Student: Here are the target, the energy transducer TonB from Prevotellaceae, and the starting antibody Fv.

Target: MRTITTTSSQGKSLDEVEVISKDAIAPKFMGNQDFGAFLMWIGNHLEYPSGHENEDARVVVAFTISNEGTITDIQILQEPSNPQFGQQVVKLLKQCPRWAPGRLASGKPTDIRYTLPIRFSKTRK

Starting design: VH: EVQLVQSGAEVKKPGESLKISCQAFGYNPKYSNMEWIRQMPGQGLEWIGLIYLLDSDTNYNENFKGQATLSADKSSSTAYLQWSSLKASDTAMYFCARELPKYLFFNALVYWGQGTMVTVSS VL: DVVMTQTPLSLPVTPGEPASISCTSGQSLVDSEGDTLLHWYLQKPGQSPKLLIYKASNRFSGVPDRFSGSGSGTDFTLKISRVEAEDVGVYFCSQGVEVQYTFGQGTKLEIK

A model of the two together, with the target as the first chain:
Amino acid sequence: MRTITTTSSQGKSLDEVEVISKDAIAPKFMGNQDFGAFLMWIGNHLEYPSGHENEDARVVVAFTISNEGTITDIQILQEPSNPQFGQQVVKLLKQCPRWAPGRLASGKPTDIRYTLPIRFSKTRK
Amino acid sequence: EVQLVQSGAEVKKPGESLKISCQAFGYNPKYSNMEWIRQMPGQGLEWIGLIYLLDSDTNYNENFKGQATLSADKSSSTAYLQWSSLKASDTAMYFCARELPKYLFFNALVYWGQGTMVTVSS
Amino acid sequence: DVVMTQTPLSLPVTPGEPASISCTSGQSLVDSEGDTLLHWYLQKPGQSPKLLIYKASNRFSGVPDRFSGSGSGTDFTLKISRVEAEDVGVYFCSQGVEVQYTFGQGTKLEIK
């Protein structure tokens, strides 16, 4: 289960992308795609650290989708003692395509902050 | 985005063998399984087996051991299902499916091929 | 093998009305690290199955919010708050706790 915590410029924390009020507009991955499309992009592009593909690891990352649609303020909140797992997450987020920013009910663009748990696990076999 | 494209429909006779392919586009194949599932006409879904694309390790449904063989060609991002000595009861739609690596979706089958219809009749 | 049992197997629904599908498993679907490995798929007529809900309650990308999943352990429910014509098809639950991936029998949702 991924718990996604968002904090708008109003200071509210959100546990899921879909908690956003229907009068507000969520950030849109690559301009027009939902948060789930972003999660698929992570799943398709995130790499294991070389030589550690059979290790389990949990990384919790916080980041902001800025009012200009860029990822800023990347912070690793939890990671294993091997820093390479967190480093792979940060590396990928720095390559993220631009977003359409979140907007308040007024239409004003706003920063939205997310917390995303990512689990590196061996595949079922 | 990730797409799984399967080889075309086949009409076979009892006793013949089958080899169908599933080619992946638009993704890194290292860290996840290719899964194979079949669906007999009007029936539910049966898991056949998986191949782990990083090392080609396989695991099979016990009911299909000795009949099904899974393989993969990393250079072409293609997985194969082979089925020996087909029977009329092997008439089914055969799907390949994939999970993403277990980062966020934890073995949910996110991508499915379009299916390959295999008809086994005299 | 983890046996997955769905009810009902046939579900005729009037458009605009709610629908509910039950899935039960022969053993807990919570893995050793606390994740619930119950997923829901929809196979529309003539199509491949598509992921609808993952890990019991998470809507997959693009899935309308009229779909919701709930439950834990061995008992799970998929709900559609207001059925639309495009929701016709066969709904499958699945588990991936063990290497053998198993599916429920399917629930055929039809407009009556």

How does the antibody sit?

Tutor: Every structure and outcome here comes from a prediction model, not an assay. Numbering is sequential along each chain, and antibody residues are marked heavy or light.

Heavy Leu100, Tyr103, Leu104 and Phe105, in CDR-H3, lie against the target's helix around Leu39 to Gly43, with heavy Tyr103 and Leu104 also reaching the strand from Leu116 to Arg119. Acidic residues on both chains pair with target Arg119, Arg124 and Lys125. CDR-H1 meets target Glu47, and light Ser61 hydrogen-bonds to target Asp34.

Student: Taking that as the baseline, evaluate the effect of heavy Tyr31Phe/Tyr52Glu/Asp57Thr with light Arg59Ser on affinity.

Tutor: Predicted affinity decreases. Heavy Phe31 lacks the hydroxyl and loses the hydrogen bond to target Glu47, while heavy Thr57 gives up the salt bridge to Lys125. Heavy Glu52 bonds to target Thr123, but the ring's packing is gone and the pose shifts. Any of these losses could contribute.

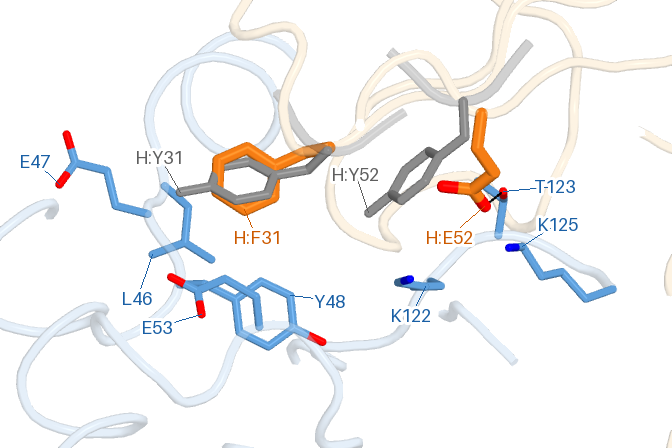
Heavy Tyr31Phe/Tyr52Glu near target Glu47, Tyr48 and Thr123, with old side chains gray, new ones orange and target residues blue. Each close-up shows one of several predicted models, with close polar atoms joined by dashes; the text goes by what most predictions agree on, which may be fewer bonds.

Student: So if I introduce heavy Leu54Ile/Pro101Val with light Asp35Pro/Arg59Gly, does binding go down?

Tutor: Yes, it is predicted to drop. Light Pro35 cannot keep the aspartate's salt bridge to target Arg119. Heavy Ile54 packs against target Glu53, but the antibody shifts, and heavy Lys30 and Tyr31 lose their bonds to Glu47.

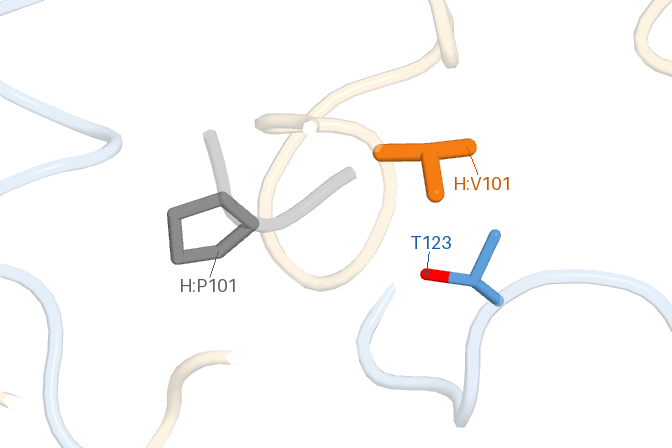
Heavy Pro101Val near target Thr123, with the old binder laid onto the new pose.

Student: How does heavy Tyr52Arg with light Tyr101Val fare against the baseline?

Tutor: It fares worse in the model. Heavy Arg52 hydrogen-bonds to target Asn54 and the Glu53 backbone, but sits near the like charge of Lys122. Heavy Asp55 loses its salt bridge to target Lys125, and the smaller light Val101 only grazes Arg124.

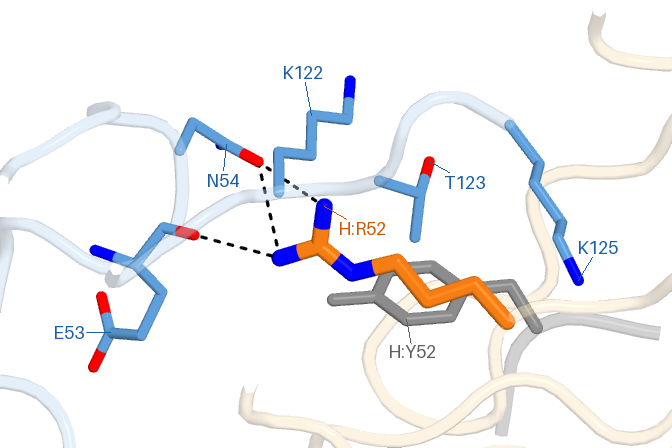
Heavy Tyr52Arg with target Glu53, Asn54 and Lys122.

Student: Does heavy Phe105Val with light Lys55Arg/Arg59His/Tyr101Trp reduce binding?

Tutor: Yes, the predicted reduction is large. Heavy Phe105 covers target Leu39 and Met40, whereas valine leaves that hydrophobic patch, and the pose shifts. Light Trp101 still packs against target Arg124. I suspect the missing phenyl ring, though the edit is not isolated.

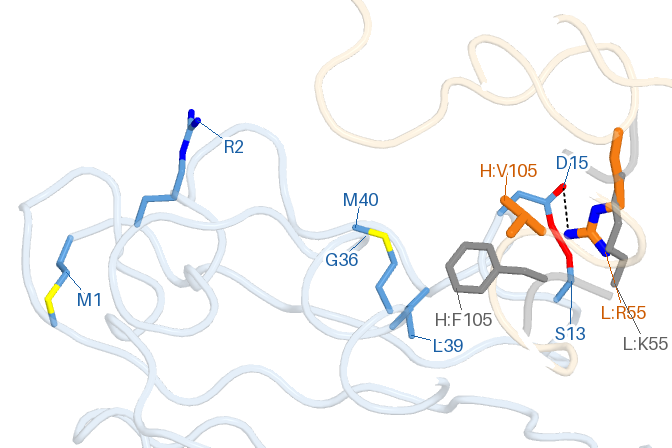
Heavy Phe105Val and light Lys55Arg near target Ser13, Leu39 and Met40.

Student: Rate heavy Tyr52Arg with light Gly96Ser as a modification.

Tutor: Harmful, going by the prediction. Heavy Arg52 again bonds to target Asn54, and heavy Asp55 again loses Lys125. The salt bridge from heavy Lys30 to target Glu47 also goes, and light Ser96 makes no lasting contact. In this setting, arginine may disturb more than it adds.

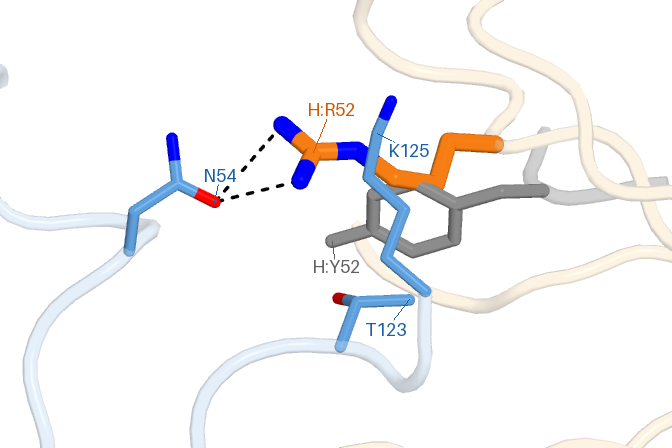
Heavy Tyr52Arg with target Asn54, Thr123 and Lys125.

Student: Could heavy Asp57Asn/Tyr103Ala/Leu104Lys with light Asp31Asn give a tighter hold?

Tutor: No, a far looser hold is predicted, and the model cannot place the antibody reliably. The edits neutralize partners of target Lys125 and Arg119, remove a ring wedged between helix and strand, and put a charge where heavy Leu104 meets target Leu39, Ile42 and Leu116. Each could plausibly hurt.

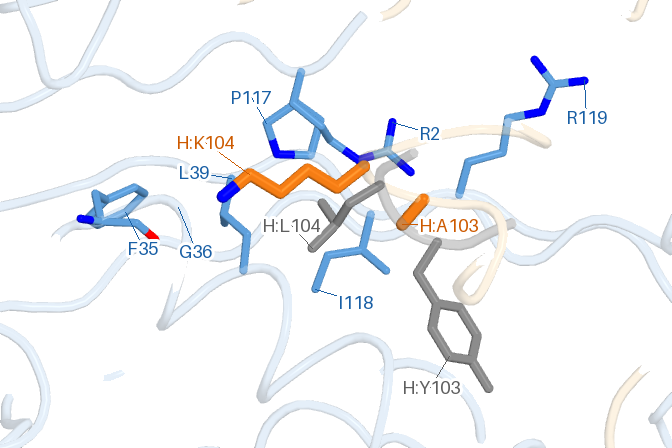
Heavy Tyr103Ala/Leu104Lys laid onto the earlier pose, near target Leu39, Ile118 and Arg119.

Student: What does heavy Asn28Leu/Asp57Asn/Glu99Phe/Leu104Phe do to affinity?

Tutor: Computed affinity decreases. Heavy Phe104 keeps the leucine's hydrophobic contacts and adds target Ile118. But the other edits remove hydrogen bonds to target Glu47 and Thr123 and the salt bridge to Lys125. Those polar losses probably outweigh any extra packing.

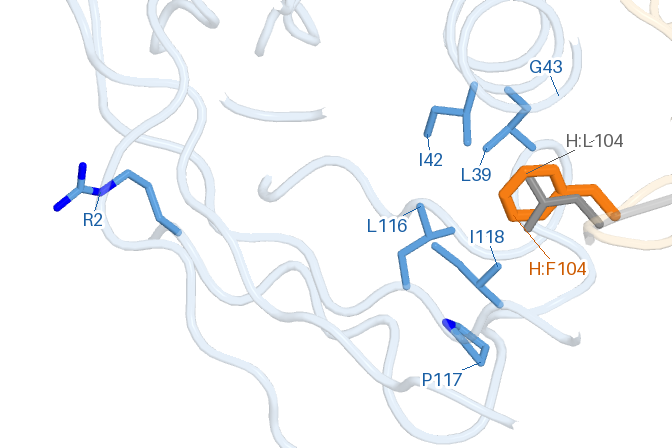
Heavy Leu104Phe among target Leu39, Ile42, Leu116 and Ile118.

Student: If I introduce heavy Lys102Gly/Asn107Gly, does binding go down?

Tutor: No, predicted binding rises sharply, and this becomes the baseline. Heavy Lys102 lay against target Ser121 and Thr123; the glycine instead makes a backbone-to-backbone hydrogen bond with Arg119. Heavy Gly107 gives up a faint contact with target Arg124. The pose shifts, and heavy Tyr52 and Asp55 now engage target Lys122.

Student: Why would removing side chains help?

Tutor: Glycine allows backbone shapes other residues resist, which may let CDR-H3 settle against the strand. Removing a positive charge beside this basic stretch could help too. The credit belongs to the pair.

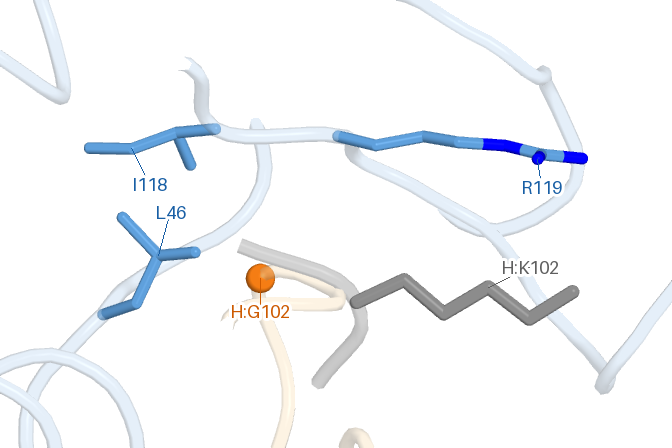
Heavy Lys102Gly near target Ile118 and Arg119, with the old binder laid onto the new pose.

Student: Describe briefly how light Asp35Tyr/Val99Tyr fares.

Tutor: About equally in the model, so the baseline stays. Light Asp35 has already lost its salt bridge in this pose, and tyrosine merely brushes the target. Light Tyr99 keeps the hydrogen bond to target Arg124, which uses the antibody's backbone and so can survive a side-chain swap.

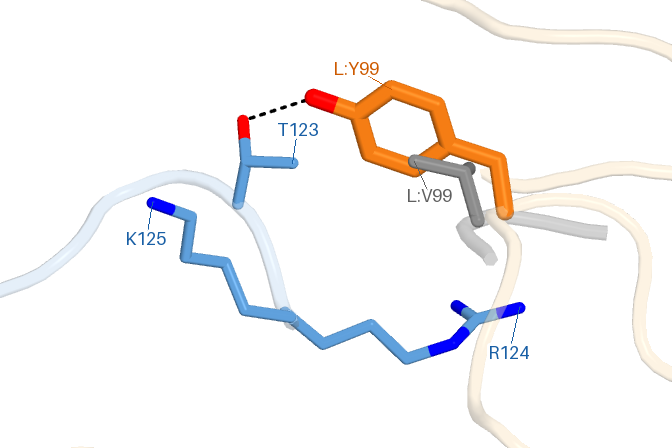
Light Val99Tyr beside target Thr123, Arg124 and Lys125.

Student: Does heavy Tyr52Arg with light Glu33Asp/Gly96Ser/Tyr101Val reduce binding?

Tutor: No, it increases predicted binding, and these edits join the baseline. Heavy Arg52 keeps the tyrosine's contacts with target Glu53 and Lys122 and adds a hydrogen bond to Asn54. Light Asp33 has no stable contact, while light Ser96 and Val101 only skim target Arg124.

Student: Why does that arginine fare differently now?

Tutor: Perhaps because the pose has changed. Earlier, its arrival coincided with heavy Asp55 losing target Lys125; now that aspartate pairs with Lys122 and keeps it. The light edits may contribute too.

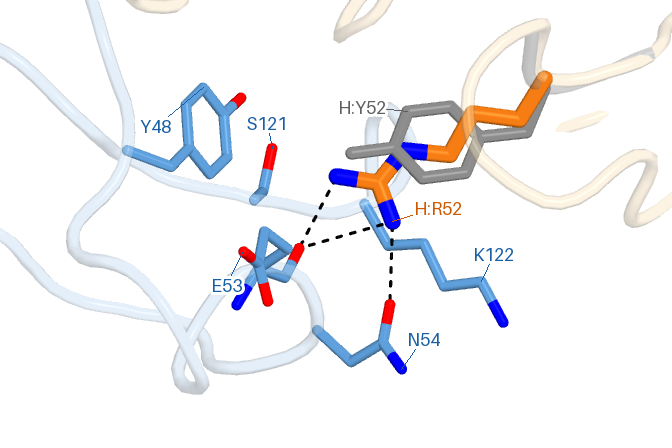
Heavy Tyr52Arg with target Glu53, Asn54 and Lys122.

Student: How would you rate heavy Pro101Tyr/Phe105Met?

Tutor: Very harmful, the model suggests. Heavy Tyr101 trades proline's contact with target Gly43 for Leu46 and Tyr48. Heavy Met105, though hydrophobic, does not stay on target Leu39 and Met40, and heavy Val110 also loses Met40. Like the valine variant, this suggests the patch prefers a broad, rigid ring.

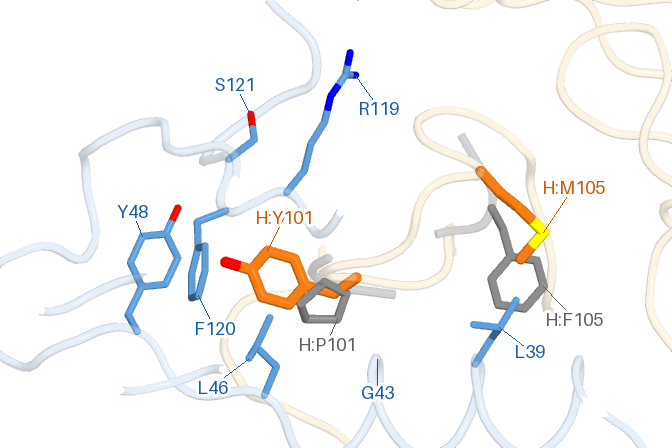
Heavy Pro101Tyr/Phe105Met near target Leu39, Gly43, Leu46 and Tyr48.

Student: Could light Gly34Lys/Tyr54Val tighten the hold?

Tutor: No, the predicted hold stays similar, and the baseline is unchanged. Light position 34 has no lasting contact either way, and light position 54 swaps a glancing touch on target Leu39 for one on Gln10. Both seem peripheral.

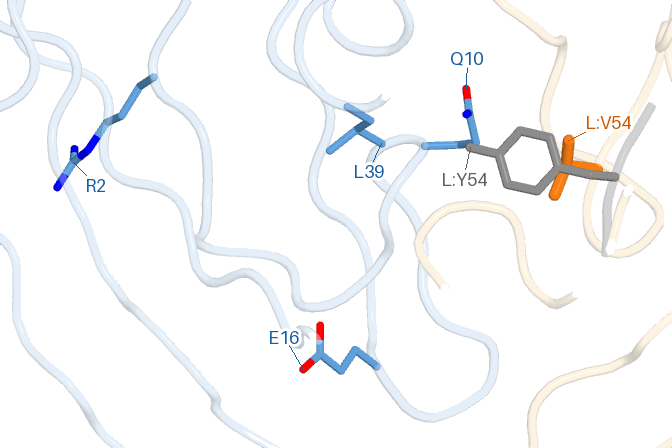
Light Tyr54Val near target Gln10 and Leu39.

Student: Evaluate the effect of heavy Pro101Leu/Tyr103Asn on affinity.

Tutor: There is no discernible predicted effect, so neither is kept. Heavy Leu101 retains target Gly43 and adds Leu46, while heavy Asn103 loses the tyrosine's packing on Arg119 and Arg124. The changes may cancel, or the ring may matter less now that it has left its starting place between helix and strand.

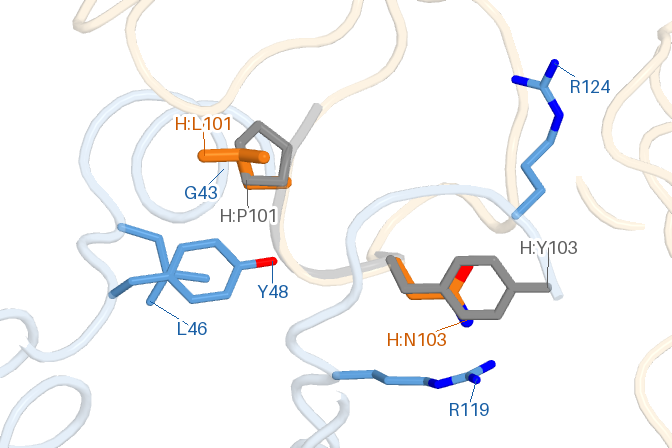
Heavy Pro101Leu/Tyr103Asn near target Gly43, Leu46, Arg119 and Arg124.

Student: With heavy Tyr111Met and light Asp33Asn/Gly34Asn/Ser61Thr, does binding go down?

Tutor: No, it holds steady in the model, and the baseline stands. Light Thr61 keeps a hydroxyl and, like serine, bonds to target Asp34 and packs against Gly36. Heavy Met111 loses the hydrogen bond to target Asn44, perhaps offset by light Asn34 settling against Lys12.

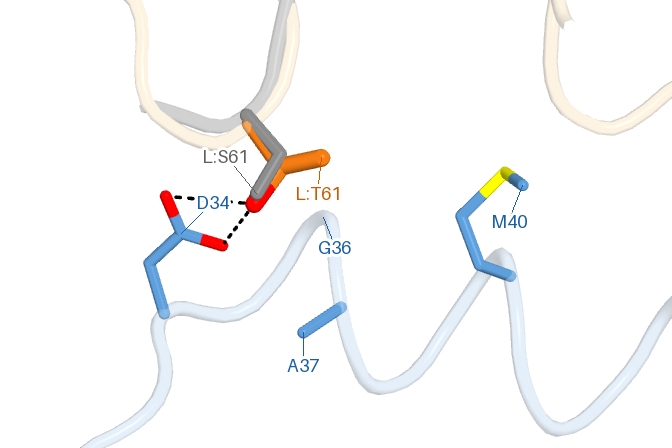
Light Ser61Thr beside target Asp34 and Gly36.

Student: How does heavy Pro101Ile with light Ser61Phe compare?

Tutor: It fares far worse in the prediction. Light Phe61 packs against target Asp34, Ala37 and Met40, but its side chain cannot hydrogen-bond, and light Gly62 loses its backbone bond to Asp34 too. Heavy Ile101 makes the same contacts as the tolerated leucine, so light Phe61 is the likelier cause.

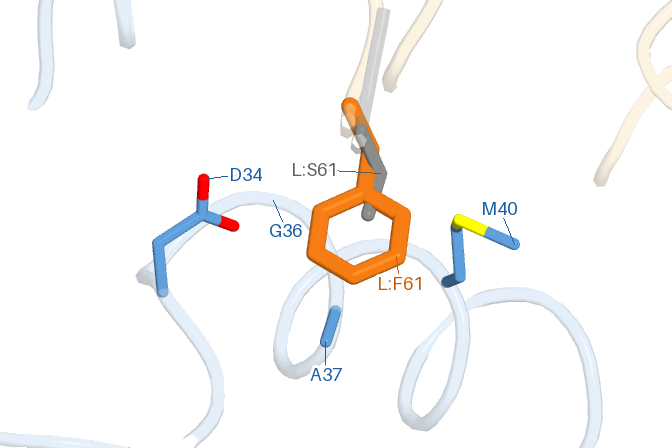
Light Ser61Phe with target Asp34, Ala37 and Met40.

Student: Does heavy Gly107Asn with light Ser61Gly reduce binding?

Tutor: Yes, predicted binding falls. Light Gly61 lacks the hydroxyl, and both it and light Gly62 fail to bond to target Asp34, suggesting bulk is not the only hazard here. The restored heavy Asn107 packs against target Arg124, but heavy Asn33 loses its bond to the Lys122 backbone, so either edit could be responsible.

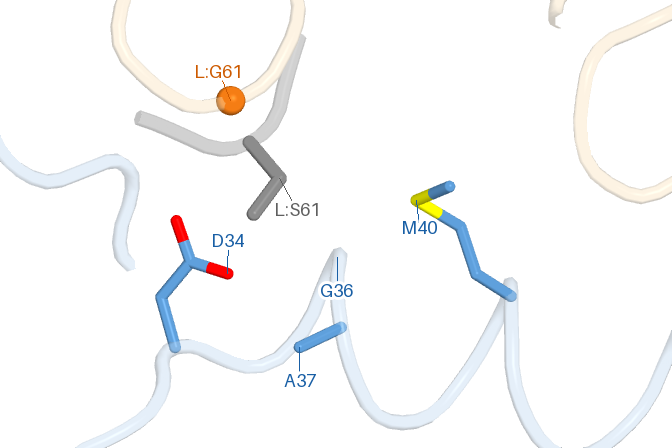
Light Ser61Gly beside target Asp34 and Gly36.

Student: Which design comes out best overall?

Tutor: The one carrying heavy Tyr52Arg/Lys102Gly/Asn107Gly and light Glu33Asp/Gly96Ser/Tyr101Val. It is predicted to bind far better than the start, with a confidently modelled interface.

Final design: VH: EVQLVQSGAEVKKPGESLKISCQAFGYNPKYSNMEWIRQMPGQGLEWIGLIRLLDSDTNYNENFKGQATLSADKSSSTAYLQWSSLKASDTAMYFCARELPGYLFFGALVYWGQGTMVTVSS VL: DVVMTQTPLSLPVTPGEPASISCTSGQSLVDSDGDTLLHWYLQKPGQSPKLLIYKASNRFSGVPDRFSGSGSGTDFTLKISRVEAEDVGVYFCSQSVEVQVTFGQGTKLEIK

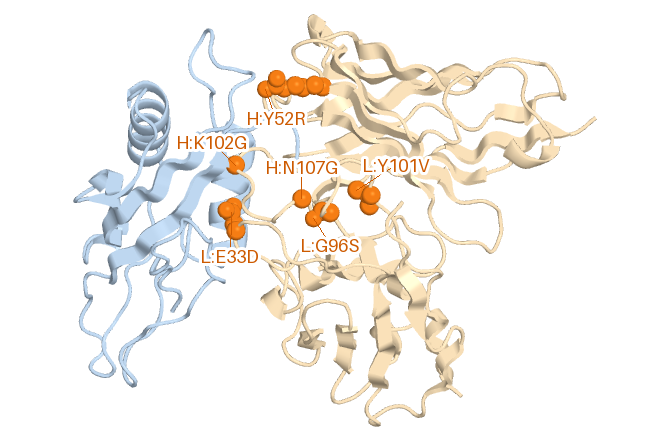
The final complex, with the target pale blue, the binder pale orange and side chains that differ from the start as orange spheres.

Student: What does this target want from a binder?

Tutor: The predictions favor hydrophobic cover for its helix and neighboring strand: heavy Phe105 on target Leu39 and Met40, heavy Leu100 on Met40 and Gly43, and heavy Leu104 on Leu39, Ile42 and Leu116. They also favor glycines at heavy 102 and 107, with the former's backbone bonding to target Arg119.

Around that core, they favor acids facing the basic tail: heavy Asp55 and Asp57 for target Lys122, and heavy Glu35 and Glu99 for Arg124. Heavy Tyr31 supplies a hydrogen bond to target Glu47, and a small hydroxyl side chain, serine or threonine, at light 61 suits Asp34. Heavy Arg52 reaches target Glu53 and Asn54, but is favored only in the design that also has the glycines.

They argue against losing the ring at heavy 105, putting a charge at heavy 104, removing the hydroxyl at light 61, or trading polar bonds for extra packing, though each of those lessons rests on edits made in combination.